Mutating a nanobody against 7,8-dihydroneopterin aldolase

The starting design is a 119-residue nanobody, modelled against a largely helical face of 7,8-dihydroneopterin aldolase from Chitinophagaceae. It meets the enzyme with its three CDR loops and part of its framework.

The target sequence: MRSHFRISLEGLLFHAPHGVYEGEALTGNGFEVDVFLDMDAGVPVSGLEDTVNYVQAYELIRSIMDGRQALLETLCQQIATALEGSFSGLQRLEIRIRKRTPAIPSFSGSVGVALVKSYDA

The starting nanobody: QWQLVESGGGLVQAGGSLRLSCTASGFTFDIILEGWYRQTAGNEREWVAFIFNDGNTYYADSVKGRFTISRDNAKNTVYLQMNSLKPEDTAVYYCAAVVFVGGRGKQYWGQGTPVTVSS

In silico complex, binder last:
Amino acid sequence: MRSHFRISLEGLLFHAPHGVYEGEALTGNGFEVDVFLDMDAGVPVSGLEDTVNYVQAYELIRSIMDGRQALLETLCQQIATALEGSFSGLQRLEIRIRKRTPAIPSFSGSVGVALVKSYDA
Amino acid sequence: QWQLVESGGGLVQAGGSLRLSCTASGFTFDIILEGWYRQTAGNEREWVAFIFNDGNTYYADSVKGRFTISRDNAKNTVYLQMNSLKPEDTAVYYCAAVVFVGGRGKQYWGQGTPVTVSS
Repeated sequence: MRSHFRISLEGLLFHAPHGVYEGEALTGNGFEVDVFLDMDAGVPVSGLEDTVNYVQAYELIRSIMDGRQALLETLCQQIATALEGSFSGLQRLEIRIRKRTPAIPSFSGSVGVALVKSYDA
Repeated sequence: QWQLVESGGGLVQAGGSLRLSCTASGFTFDIILEGWYRQTAGNEREWVAFIFNDGNTYYADSVKGRFTISRDNAKNTVYLQMNSLKPEDTAVYYCAAVVFVGGRGKQYWGQGTPVTVSS
């Protein structure tokens, strides 16, 4: 049986990148991002190199979210790839991105994508 | 066999420029992301810049506007042009690549190239 730490960055708010030639992205789109990193807890944490640096993770996420992408799925994949490149020992990664004001007539609520990756042996 | 070889590090005065190179060899799958990280003594490795296979580039706030990442696909080489260098840019710079193997992004690292920026 193995223990895992879940490192979470939840409720991250971003202003929409400029994908305006797509009609749905013309007005004040807010995005909310949650990221969950499950790390192996069987290795003692003795320094920053043994765990996820939240500042580094946030900066990665923000840089990608500030870019220009047409699809939320692509944003999820790029964030996942950047986190995979930056942190070792990931057991599971979950990324959720939601548009808070989608350009869908008569729609109330939000739309979103979640990417879940498991790194079991 | 994957291999990443960095070059271009060295000693430079503050305000100067360096260009780092990272040449990839021995891979059988497309690299989906390449990037540069740096590490100072006693601190964790921090990301500097990424380039994705679609050409999109991303930068850490501390280097944005001063560093430029680029890729020459014909040479399988990624460059980091570092301008307006500051003493706080002193670090060992590592090239990294992410490749999908069995649906999993696997990271590969170079050996590191030291950069020292004197005041």

Numbering is sequential along each chain and follows no antibody scheme. The binder's framework lies along target Gln56 to Ser63, CDR2 covers Ile64 and Gln78, and CDR3 reaches toward Glu84 and Tyr119. All three loops touch target Thr81.

Every structure and binding effect here is computed, with nothing measured. Each variant is made from, and compared with, the template, meaning the best design so far.

Does Y58M with G103E improve recognition of the target? No, predicted recognition is far worse. In the template, CDR2's Tyr58 rests against target Ser63 and Ile64 and hydrogen-bonds to Gln78, while CDR3's Gly103 grazes target Lys117. Methionine gives up the ring and hydroxyl, and glutamate adds bulk and charge. The variant cannot be placed reliably on the target, and either mutation could be responsible.

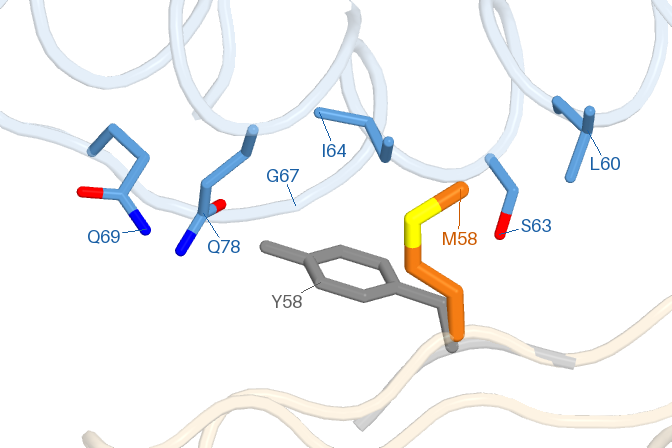
Y58M laid onto the template's pose near target Ser63, Ile64 and Gln78, with the old side chain gray, the new one orange and target residues blue. These views use one predicted model apiece and draw its polar contacts as dashes; the text counts only contacts that most of the models share.

Does combining F50L and Y58W hurt binding? Yes, predicted binding suffers badly. Binder Phe50, in CDR2, normally meets the hydrophobic target residues Leu60 and Ala82. Leucine shrinks that side chain while tryptophan enlarges the ring at 58. No dependable binding geometry emerges, and the two effects cannot be separated.

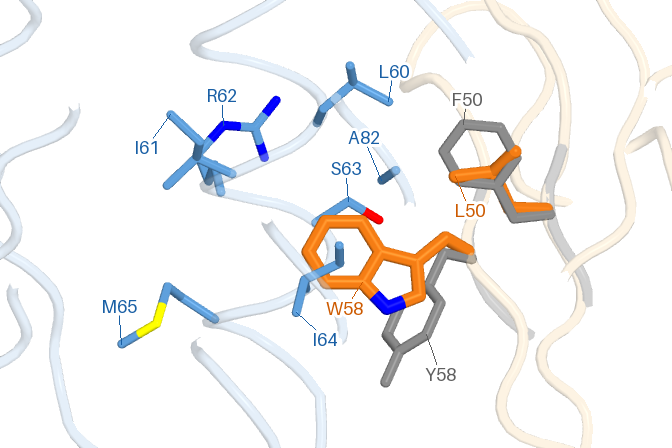
F50L and Y58W laid onto the template's pose near target Leu60, Ser63, Ile64 and Ala82.

True or false: V98T boosts affinity? False, computed affinity drops steeply. CDR3's Val98 sits against target Thr81. Threonine has nearly the same shape but swaps a methyl for a hydroxyl, and the modelled complex becomes uncertain. Plausibly, this spot buries the polar group without offering it a good partner.

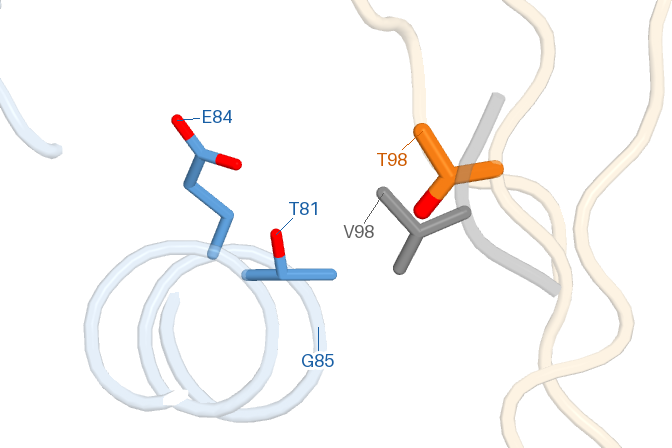
V98T laid onto the template's pose beside target Thr81, Glu84 and Gly85.

Is F52W a gain, a loss or neutral for binding? A large predicted loss. The ring of CDR2's Phe52 lies against target Gln78 and Thr81, and with tryptophan there the binder finds no convincing placement. Both side chains are aromatic, so the likely problem is fitting the larger indole against the helix.

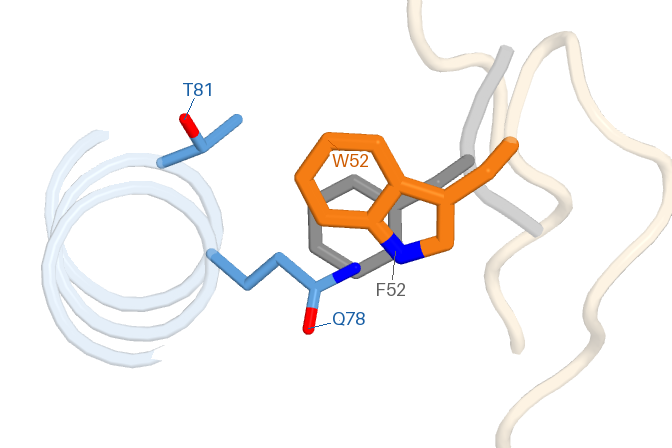
F52W beside target Gln78 and Thr81.

Does the Y58S variant bind more tightly than the template? No, it is predicted to bind much more weakly. Serine keeps a hydroxyl but is probably too short to cover target Ser63 and Ile64 or reach Gln78 as tyrosine does. The variant's own contacts are uncertain, but this single mutation shows that binder position 58 matters in itself.

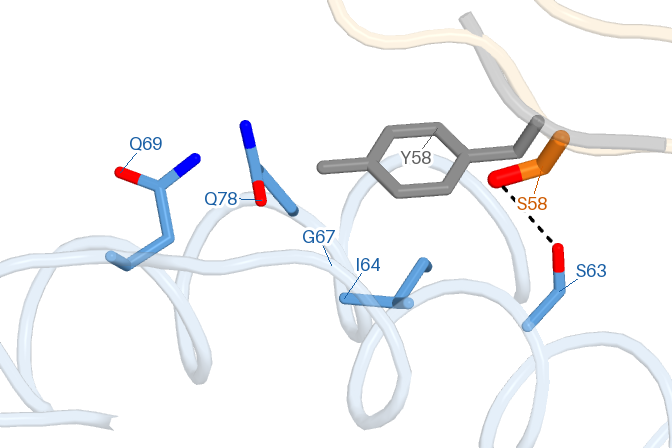
Y58S near target Ser63, Ile64 and Gln78.

Do N56D and Y59H improve recognition? No, modelled recognition is about the same. In CDR2, Asn56 only brushes target Gln69 and Gln78. Asp56 hydrogen-bonds to Gln78, but binder Asp54 loses its bond to that residue, which looks like an even trade. Binder position 59 bonds to target Ser63 through its backbone, and histidine preserves that. The starting design remains the template.

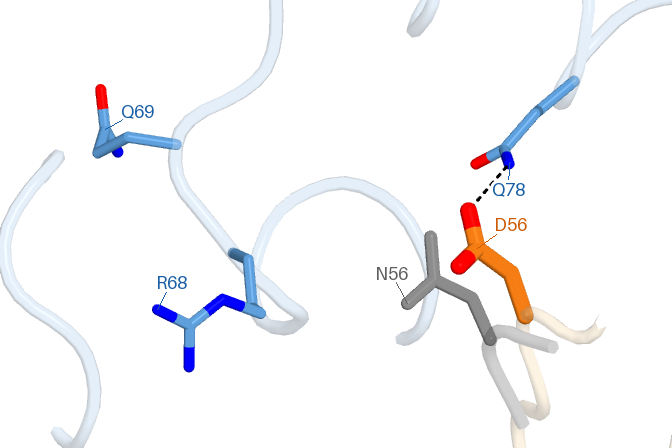
N56D near target Arg68, Gln69 and Gln78.

Does D30E with R104A hurt binding? No, it helps greatly in the prediction, and this variant becomes the template. CDR1 position 30 has no lasting target contact before or after. In CDR3, Ala104 touches target Tyr119 as arginine did, and new hydrogen bonds appear nearby: from the backbones of binder Gly103 and Gly105 to target Lys117 and Glu84 respectively, and from binder Gln107 to target Ser88. Removing a long, positive side chain near Lys117 may let the loop settle, although neither mutation is tested alone.

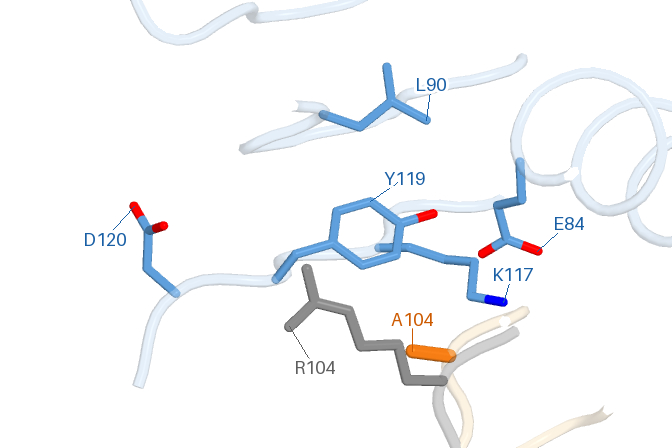
R104A near target Glu84, Lys117 and Tyr119.

True or false: G103E with A104F raises affinity? False, expected affinity falls sharply. The template's Gly103 bonds to target Lys117 through its backbone, and its Ala104 leans on target Tyr119. Glutamate beside lysine and a ring beside tyrosine sound attractive, yet no trustworthy complex results. One or both side chains may be too large for this stretch of loop.

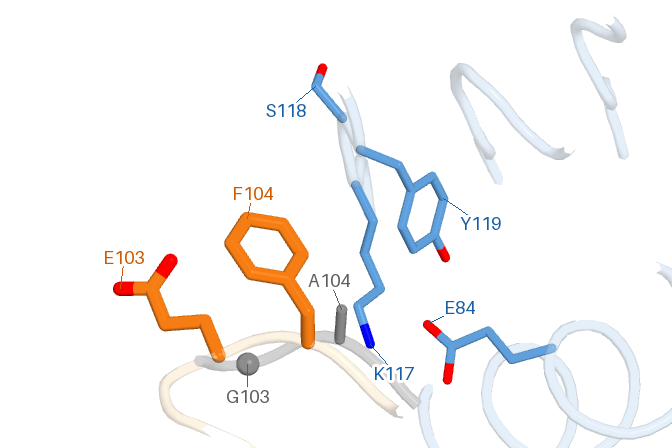
G103E and A104F near target Glu84, Lys117 and Tyr119.

Should F50I count as a gain, a loss or neutral? A predicted gain, and the template takes it on. Binder Phe50 presses against target Leu60 and Ala82, whereas Ile50 only skims them, so the contacts do not explain the improvement. A compact, branched hydrophobe might leave its neighbours more room to fit.

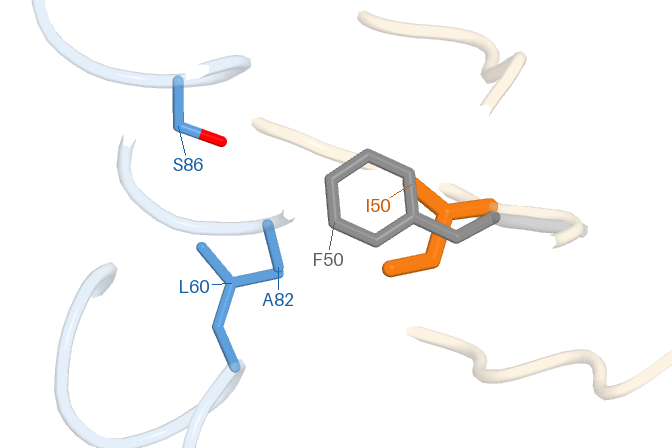
F50I beside target Leu60, Ala82 and Ser86.

Does the variant with L33Y and Y58L bind more tightly than the template? No, computed binding is far weaker. CDR1's Leu33 nestles against target Thr81 and Ala82, where tyrosine may be crowded. Leucine at binder position 58 lacks both the ring that covers target Ser63 and Ile64 and the hydroxyl that reaches Gln78. The variant's position is unresolved, and either change could be the cause.

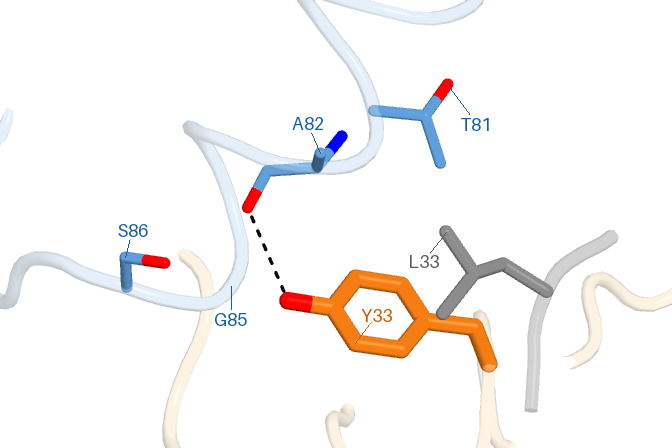
L33Y near target Thr81, Ala82, Gly85 and Ser86.

Does N56L with Y58K give better recognition? No, predicted recognition worsens greatly. Binder Asn56 has only glancing contact with target Gln69 and Gln78, while Lys58 puts a flexible, charged chain where a ring met target Ile64. There is no reliable structure to inspect. The Y58S result makes the lost tyrosine a suspect, without clearing Leu56.

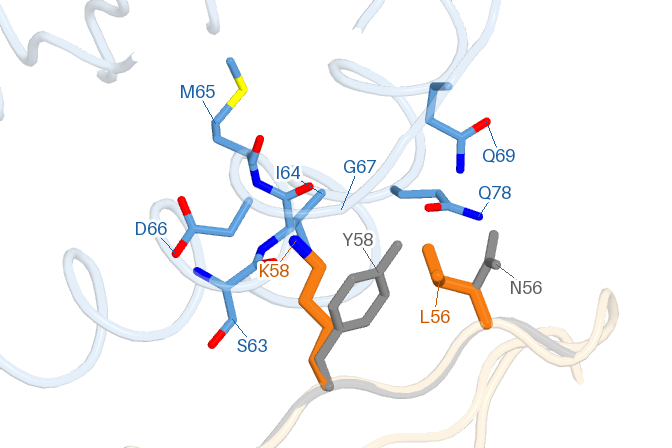
N56L and Y58K laid onto the template's pose near target Ser63, Ile64, Gln69 and Gln78.

Do Y59R and F100H hurt binding? No, they are predicted to help, and both join the template. Binder position 59 now only grazes target Ser63, with either side chain. In CDR3, Phe100 lightly touches target Thr81, Glu84 and Lys117, whereas His100 hydrogen-bonds to Thr81. Elsewhere, binder Ile32 gains contact with Thr81, and binder Gln107 bonds to the backbone of target Gly85. Binder Tyr37 trades its hydrogen bonds to Gly85 and Ser86, and its packing against Ser86, for packing against Gly85. Histidine may suit its polar surroundings better, but the credit belongs to the pair.

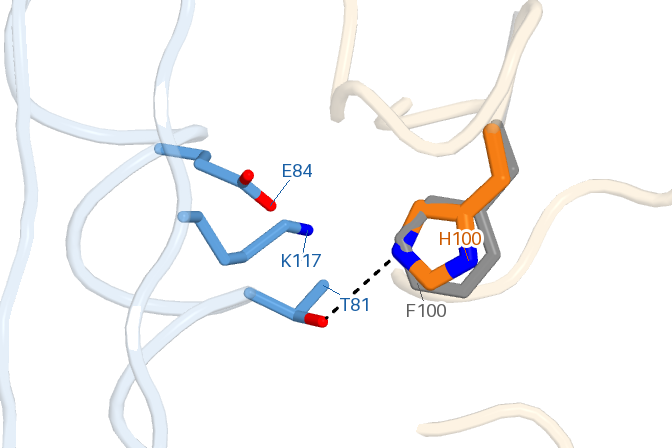
F100H near target Thr81, Glu84 and Lys117.

True or false: Q107Y increases affinity? False, modelled affinity goes down a long way. CDR3's Gln107 hydrogen-bonds to the target backbone at Glu84, Gly85 and Phe87, and also to Ser88. Tyrosine still touches Gly85 but replaces that network with a bond to the backbone of Ala82. Binder Tyr37 and Glu44 also lose contacts, though Trp47 gains contact with target Ser63. An amide, able to donate and accept hydrogen bonds, seems better shaped for this helix end.

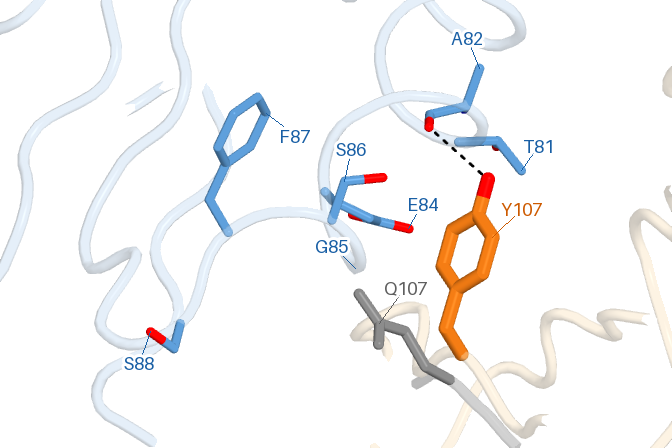
Q107Y near target Ala82, Glu84, Gly85, Phe87 and Ser88.

Is I32L a gain, a loss or neutral? Neutral in the prediction, so the template keeps Ile32. Either isomer at this CDR1 position rests on target Thr81. The hydrogen bonds from binder Tyr58 to target Gln78 and from binder His100 to Thr81 both disappear, which suggests neither is essential.

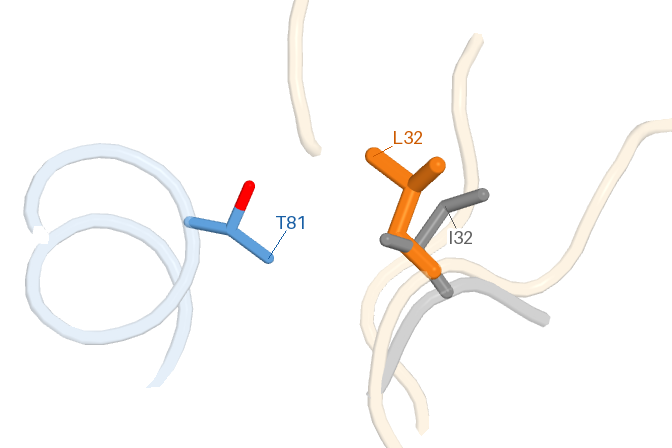
I32L beside target Thr81.

Does the variant carrying N56Y and Y58W bind more tightly than the template? No, binding is expected to be far weaker. Both CDR2 side chains grow near target Gln78, replacing Asn56's light touch and Tyr58's fit against target Ser63 and Ile64. Crowding is plausible, but no credible docking emerges to confirm it or to single out one mutation.

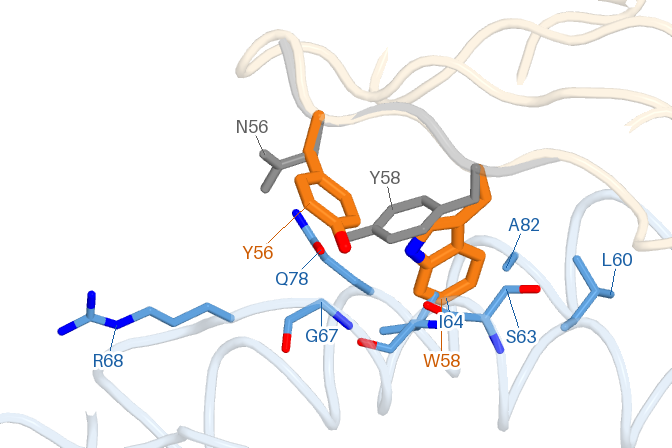
N56Y and Y58W laid onto the template's pose near target Ser63, Ile64 and Gln78.

Does I32L with R59S improve recognition? No, predicted recognition is essentially unaffected, and the template stays. Binder Leu32 again meets target Thr81, and the same Tyr58 and His100 hydrogen bonds vanish. Binder Ser59 brushes target Ser63 as arginine does. The resemblance to I32L alone implies that the Arg59 side chain contributes little.

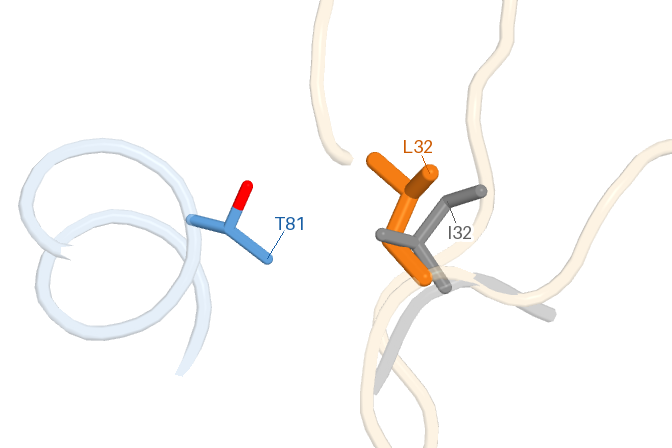
I32L, from the variant that also carries R59S, beside target Thr81.

Does G105K hurt binding? Yes, computed binding is much worse. CDR3's Gly105 bonds to target Glu84 through its backbone. Lysine lies against Glu84, forms a salt bridge with it and hydrogen-bonds to target Thr81, but also brings positive charge near target Lys117. Although binder Tyr37 regains contact with target Ser86, binder His100, Gly103 and Ala104 lose their holds on Thr81, Lys117 and Tyr119 respectively. The salt bridge apparently cannot pay for disturbing the loop.

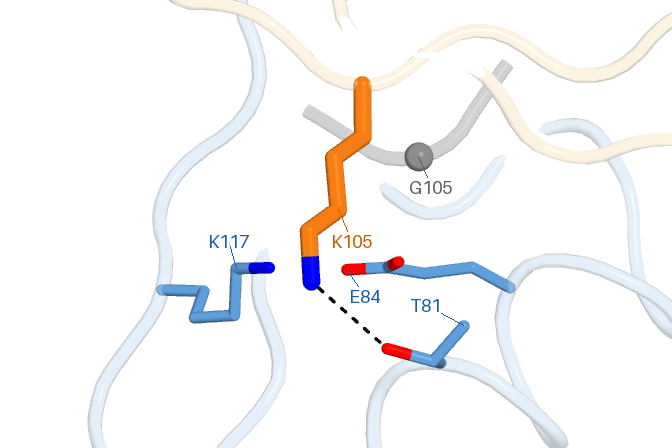
G105K near target Thr81, Glu84 and Lys117.

The best design overall carries D30E, F50I, Y59R, F100H and R104A. It is predicted to bind far better than the start, with a confidently modelled interface.

Its sequence: QWQLVESGGGLVQAGGSLRLSCTASGFTFEIILEGWYRQTAGNEREWVAIIFNDGNTYRADSVKGRFTISRDNAKNTVYLQMNSLKPEDTAVYYCAAVVHVGGAGKQYWGQGTPVTVSS

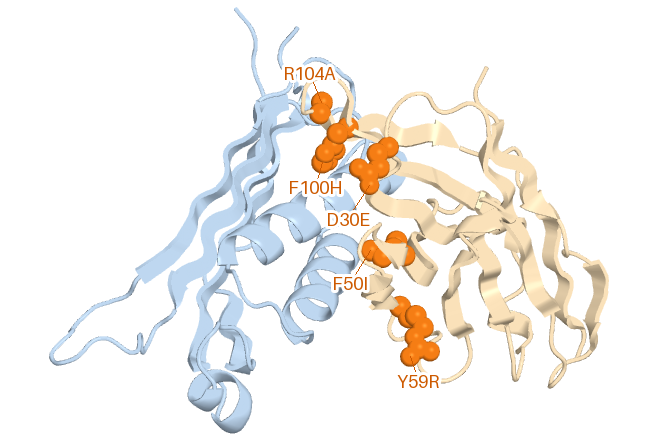
The whole final complex, with the target pale blue, the binder pale orange and side chains that differ from the start as orange spheres.

What does this target want from a binder? The predictions favor closely sized hydrophobic side chains around target Thr81 and Ala82: Leu33, Phe52 and Val98, with isoleucine or leucine at 32 and isoleucine over phenylalanine at 50. They also favor Tyr58 against target Ser63 and Ile64. Every variant replacing it fares far worse, though only serine is tested alone. The framework extends the interface through Glu44, Arg45, Trp47 and Asp61, which between them meet target Asn53, Gln56, Glu59 and Arg62, but no variant probes those positions.

In CDR3, the predictions favor small residues at 103 to 105, where the backbone reaches target Lys117 and Glu84, and glutamine at 107 for the target backbone around Gly85. Histidine is probably preferable to phenylalanine at 100, while CDR2's position 59 appears tolerant. The changes they argue against are a polar threonine at 98, a larger ring at 52, tyrosine at 107 and long side chains at 103 to 105, even where an opposite charge on the target looks inviting.